The surface this nanobody covers is built mainly from two helical stretches, one largely nonpolar and the other carrying a tryptophan and acidic side chains. It belongs to our target, a resolvase/invertase-type recombinase catalytic domain-containing protein from Nocardia.

Target sequence: MTTVRAYGIVRSDLSGDDTELDAARVRDLSGRHGFDLCAVRIEHGDADFGLLLATLAPSHITALIVPTVAHLSGWLDAVRQDACVWTLRPAGCWPRLDAPSAVAEFIPAGSA

Starting nanobody: QVQLQESGGGLVQAGGSLRLSCAASGRTGSYLATGWYRQAPGKEREFVATIISNGGTYYADSVKGRFTISRDNAKNTVYLQMNSLKPEDTAVYYCAAIYAAYNPSTGRYRLDRYWGQGTQVTVSS

All structures and outcomes here are computed predictions, unverified by experiment. Numbering is sequential along each chain, with no antibody scheme. Each mutant is made from the working design, the best one so far.

## Leucine 111

Problem: How should Leu111→Val, in CDR3, rank against the starting design?

Solution: Below it, by prediction. Leu111 rests against target Ala78 and makes a backbone hydrogen bond to target Gln81. The shorter valine may reach less well, but the mutant has no reliable modelled placement to confirm this.

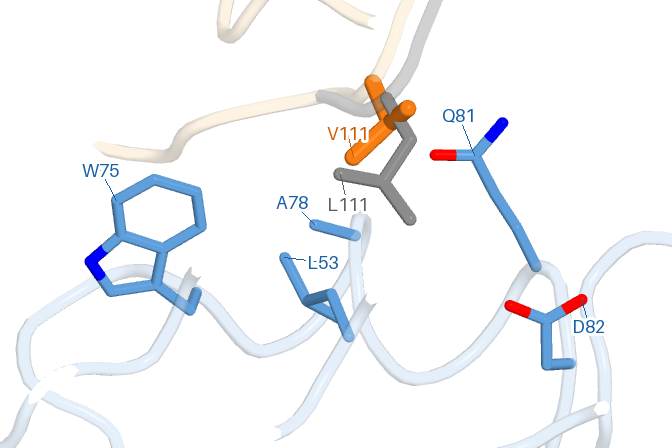
Leu111→Val near target Ala78 and Gln81, with the old side chain gray, the new one orange and target residues blue. Throughout, dashed lines are the polar contacts of just the one model drawn; a bond that most other predictions lack is treated as absent in the text.

## Alanine 100 and leucine 111

Problem: Is binding stronger or weaker with Ala100→Leu/Leu111→Ile in CDR3?

Solution: Weaker, the model predicts. The original residues meet target Trp75 and Ala78, respectively. Crowding near the tryptophan is conceivable, but the mutant's position is uncertain and neither substitution can be blamed alone.

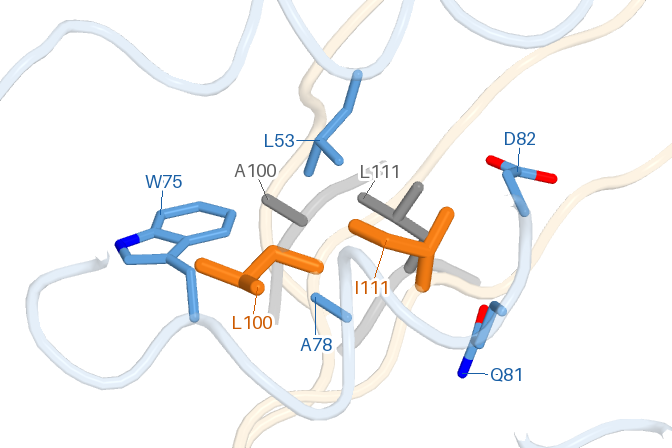
Ala100→Leu/Leu111→Ile near target Trp75, Ala78 and Gln81.

## Tyrosine 109

Problem: Say we put Tyr109→Leu into CDR3. Gain, loss or no real change?

Solution: A predicted loss. Tyr109 lies against target Gly74 and Trp75, with a backbone-to-backbone hydrogen bond to the glycine. The mutant's contacts are unresolved, but leucine may be a poor replacement for a flat ring.

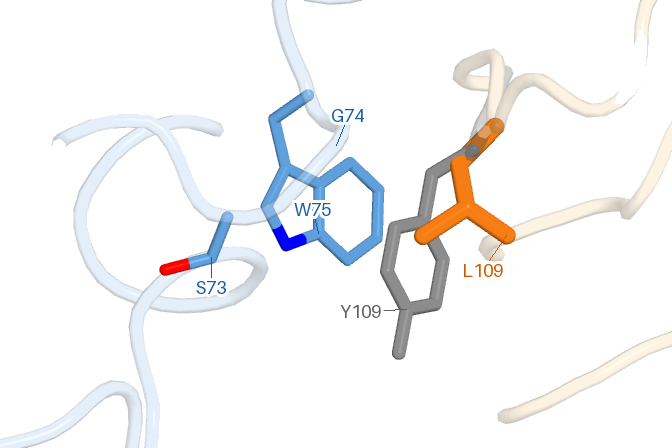
Tyr109→Leu beside target Gly74 and Trp75.

## A charge at 109

Problem: What does Tyr109→Arg do to target engagement?

Solution: It is expected to weaken it. Arginine can stack on tryptophan, yet no dependable arrangement emerges to replace tyrosine's contacts with target Gly74 and Trp75.

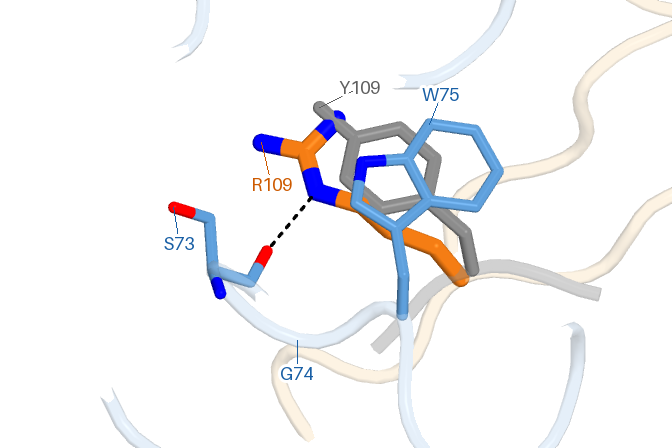
Tyr109→Arg beside target Gly74 and Trp75.

## Alanine 33 and arginine 108

Problem: Where does Ala33→Leu/Arg108→Gln, spanning CDR1 and CDR3, rank against the working design?

Solution: About level in predicted binding, so it is not kept. Leu33 fits against target Ala54, which alanine only grazes. Gln108 gives up the salt bridge to target Asp77, but touches target Gly74 and Asp77 and hydrogen-bonds to the backbone of target Leu76 and Asp77. Binder Tyr58 also loses contact with target Thr55. These gains and losses may cancel.

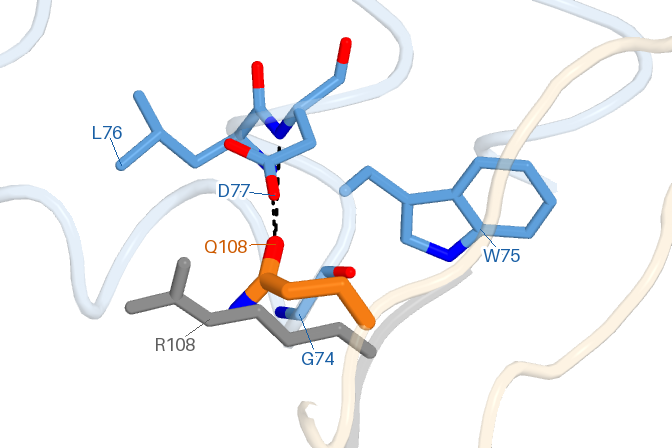
Arg108→Gln with target Gly74, Leu76 and Asp77.

## Arginine 108 and tyrosine 109

Problem: Which word suits binding by Arg108→Ile/Tyr109→Val, stronger or weaker?

Solution: Far weaker, as computed. The pair removes both the charge facing target Asp77 and the ring against target Gly74 and Trp75. Losing neighbouring anchors could explain the size of the drop, though the model cannot place this mutant securely.

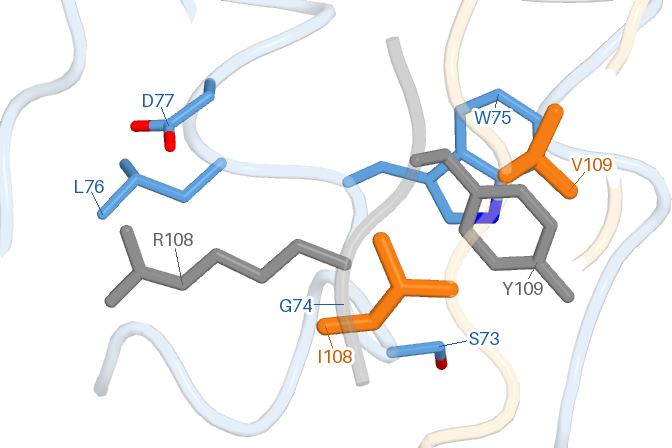
Arg108→Ile/Tyr109→Val overlaid on the working design's pose, near target Gly74, Trp75 and Asp77.

## Leucine 32

Problem: Suppose CDR1 carries Leu32→Tyr. Does binding gain, lose or hold steady?

Solution: It is predicted to lose. Leu32 sits on target Gly50, where the lack of a side chain exposes the helix backbone. Tyrosine may be too bulky there, although its placement is uncertain.

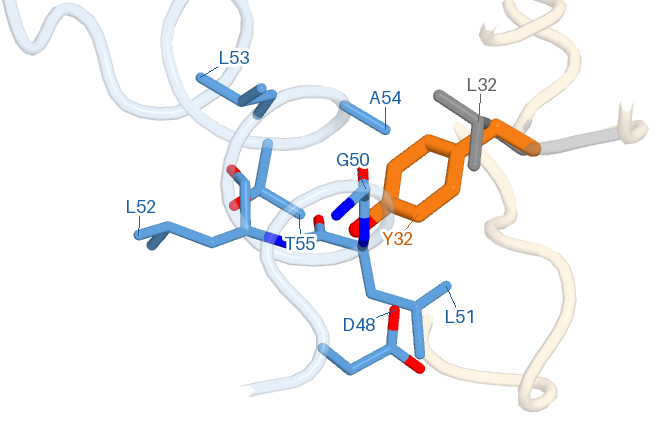
Leu32→Tyr overlaid on the working design's pose, near target Gly50, Leu51 and Ala54.

## An amide at 109

Problem: What follows for engagement from Tyr109→Asn?

Solution: Weaker engagement is predicted, with no trustworthy bound structure. Leucine, arginine and asparagine all fall short here, which suggests that target Gly74 and Trp75 favor tyrosine's broad aromatic face.

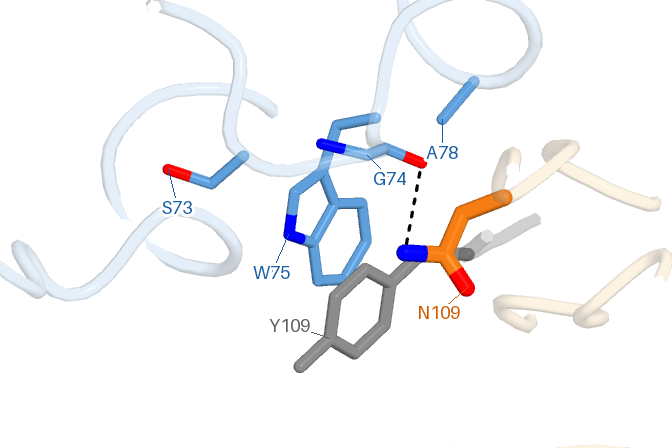
Tyr109→Asn near target Gly74, Trp75 and Ala78.

## Arginine 110

Problem: Does Arg110→Asn, in CDR3, rank above, below or level with the working design?

Solution: Below, in the model. Arg110 only brushes target Ala78 and Gln81, and the mutant's position is unresolved, so the contacts do not explain this result.

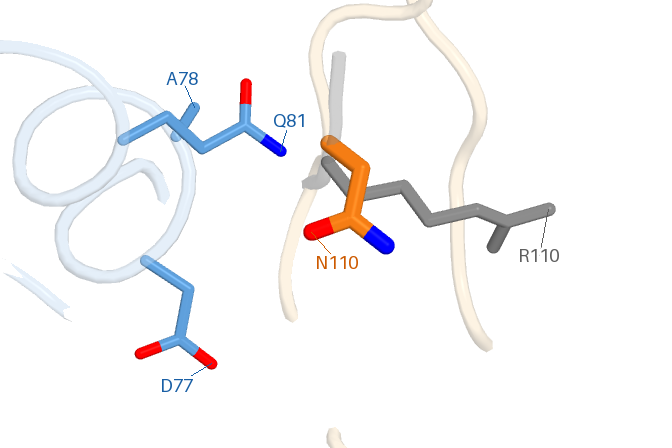
Arg110→Asn near target Asp77, Ala78 and Gln81.

## Arginine 113

Problem: Does Arg113→Glu, in CDR3, make binding stronger or weaker?

Solution: Weaker, by prediction. Arg113 forms a salt bridge with target Asp82. Glutamate would presumably turn that attraction into repulsion, though no reliable complex is available to show it.

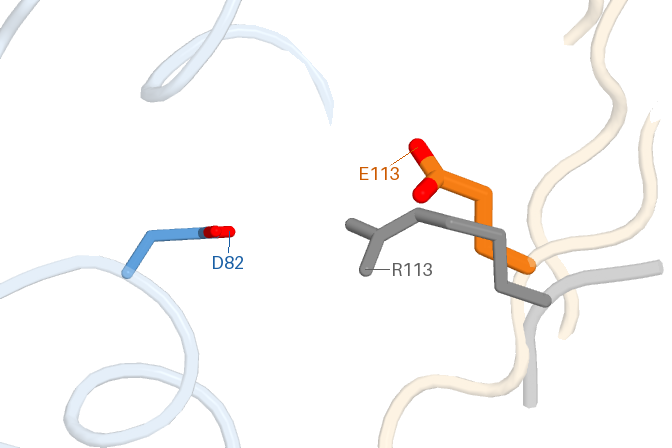
Arg113→Glu with target Asp82.

## Isoleucine 52

Problem: Say we build Ile52→Leu into CDR2. Gain, loss or no real change?

Solution: A predicted gain, and this mutant becomes the working design. Isoleucine contacts target Leu51 and Thr55, whereas leucine keeps only Thr55. The contacts alone do not explain the improvement; moving the branch away from the backbone may allow an easier fit.

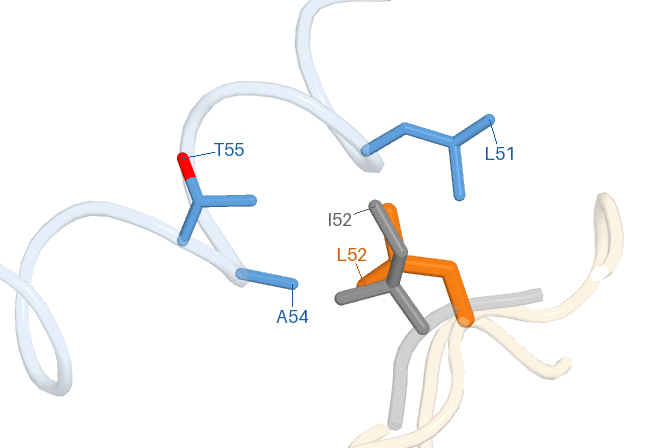
Ile52→Leu with target Leu51, Ala54 and Thr55.

## A hydroxyl at 111

Problem: How does Leu111→Ser affect engagement?

Solution: It is expected to weaken it. Both residues make the backbone hydrogen bond to target Gln81, and serine adds another bond to it. That addition may not repay the cost of shedding water and losing leucine's bulk. Since valine also falls short, leucine's size and shape seem to matter.

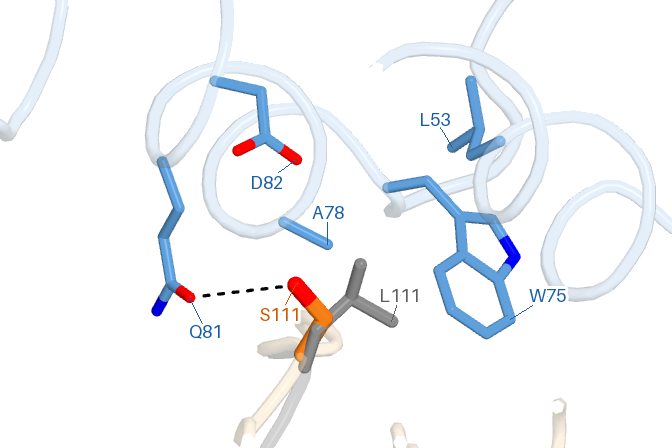
Leu111→Ser near target Ala78 and Gln81.

## Tyrosine 58

Problem: How should Tyr58→Ile, in CDR2, rank against the working design?

Solution: Above it in predicted binding, so Ile58 is carried forward with Leu52. Both tyrosine and isoleucine lean on target Thr55. No new partner accounts for the gain, but a compact aliphatic group may suit threonine's methyl better.

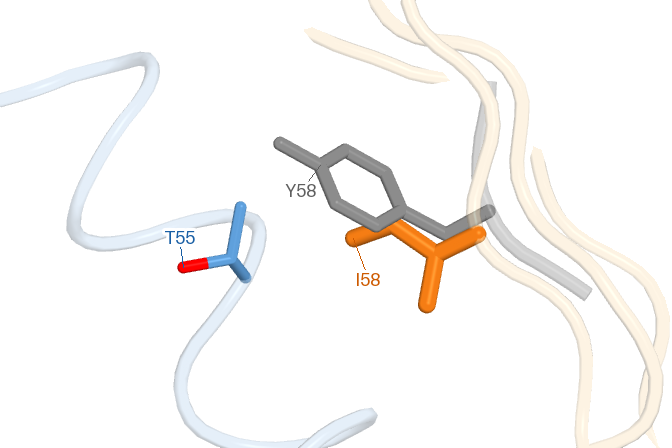
Tyr58→Ile beside target Thr55.

## Serine 53

Problem: Stronger or weaker binding with Ser53→Trp in CDR2?

Solution: Weaker, as modelled. Serine scarcely reaches target Leu51, while tryptophan settles against it. The added contact does not explain the loss; perhaps the large ring strains the loop or remains too exposed.

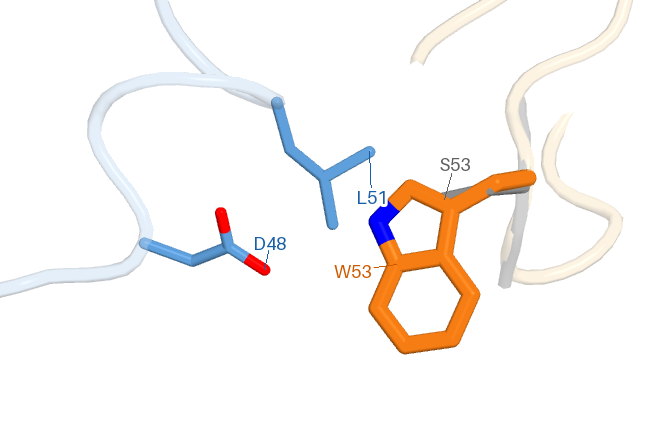
Ser53→Trp near target Asp48 and Leu51.

## Methionine at 32

Problem: Suppose we introduce Leu32→Met. Gain, loss or little difference?

Solution: A computed loss, although methionine still meets target Gly50. With tyrosine also unfavorable, a plausible reading is that this spot prefers compact, branched leucine to a longer side chain.

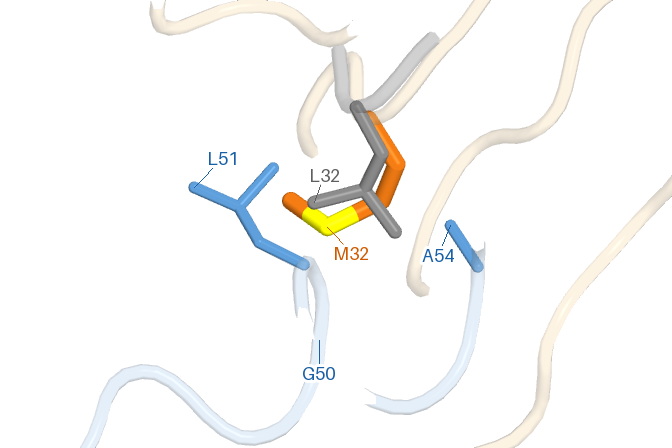
Leu32→Met with target Gly50, Leu51 and Ala54.

## Threonine 50 and isoleucine 98

Problem: What does Thr50→Tyr/Ile98→Leu, in CDR2 and CDR3, mean for engagement?

Solution: Stronger engagement is predicted, and both substitutions are kept. Glancing contacts become close ones, Tyr50 with target Pro58 and Leu98 with target Ala54. Elsewhere, binder Tyr109 regains packing against target Gly74, while binder Leu52 loses its contact with target Thr55. Aromatic rings often sit well on proline, and fuller coverage of this helix may help, but neither substitution is tested alone.

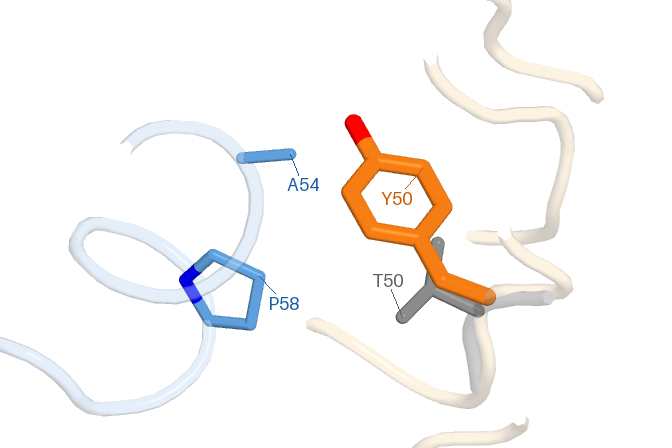
Thr50→Tyr with target Ala54 and Pro58.

## What this target wants

The best design overall carries Thr50→Tyr/Ile52→Leu/Tyr58→Ile/Ile98→Leu. Its predicted binding is far better than the starting nanobody's, and its interface is modelled with confidence.

Final sequence: QVQLQESGGGLVQAGGSLRLSCAASGRTGSYLATGWYRQAPGKEREFVAYILSNGGTIYADSVKGRFTISRDNAKNTVYLQMNSLKPEDTAVYYCAALYAAYNPSTGRYRLDRYWGQGTQVTVSS

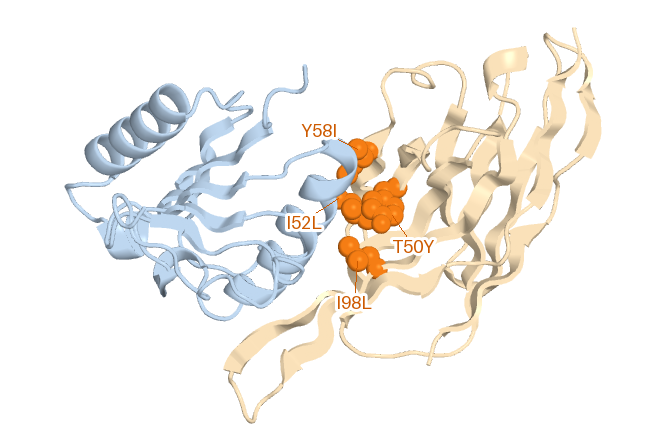
The whole final complex, with the target pale blue, the binder pale orange and the substituted side chains as orange spheres.

Along the largely nonpolar helix, the predictions favor well-fitted hydrophobic side chains: binder Leu32 on target Gly50, Leu98 on target Ala54, Ile58 on target Thr55, and the rings of framework Phe47 and CDR2 Tyr50 on target Pro58. Binder Asn54 covers target Leu51, and leucine is preferred to isoleucine at binder position 52.

On the other stretch, they favor keeping the existing CDR3 contacts. Small Ala100 meets target Trp75, aromatic Tyr109 covers target Gly74 and Trp75, and Leu111 makes its backbone hydrogen bond to target Gln81. Arg108 and Arg113 pair with target Asp77 and Asp82, although glutamine at 108 appears tolerated alongside Leu33.

The predictions argue against removing the binder's ring at 109, reversing the charge at 113, shortening 110 or 111, lengthening 32, or placing tryptophan at 53. They appear to reward fit, since an extra contact alone does not ensure better predicted binding.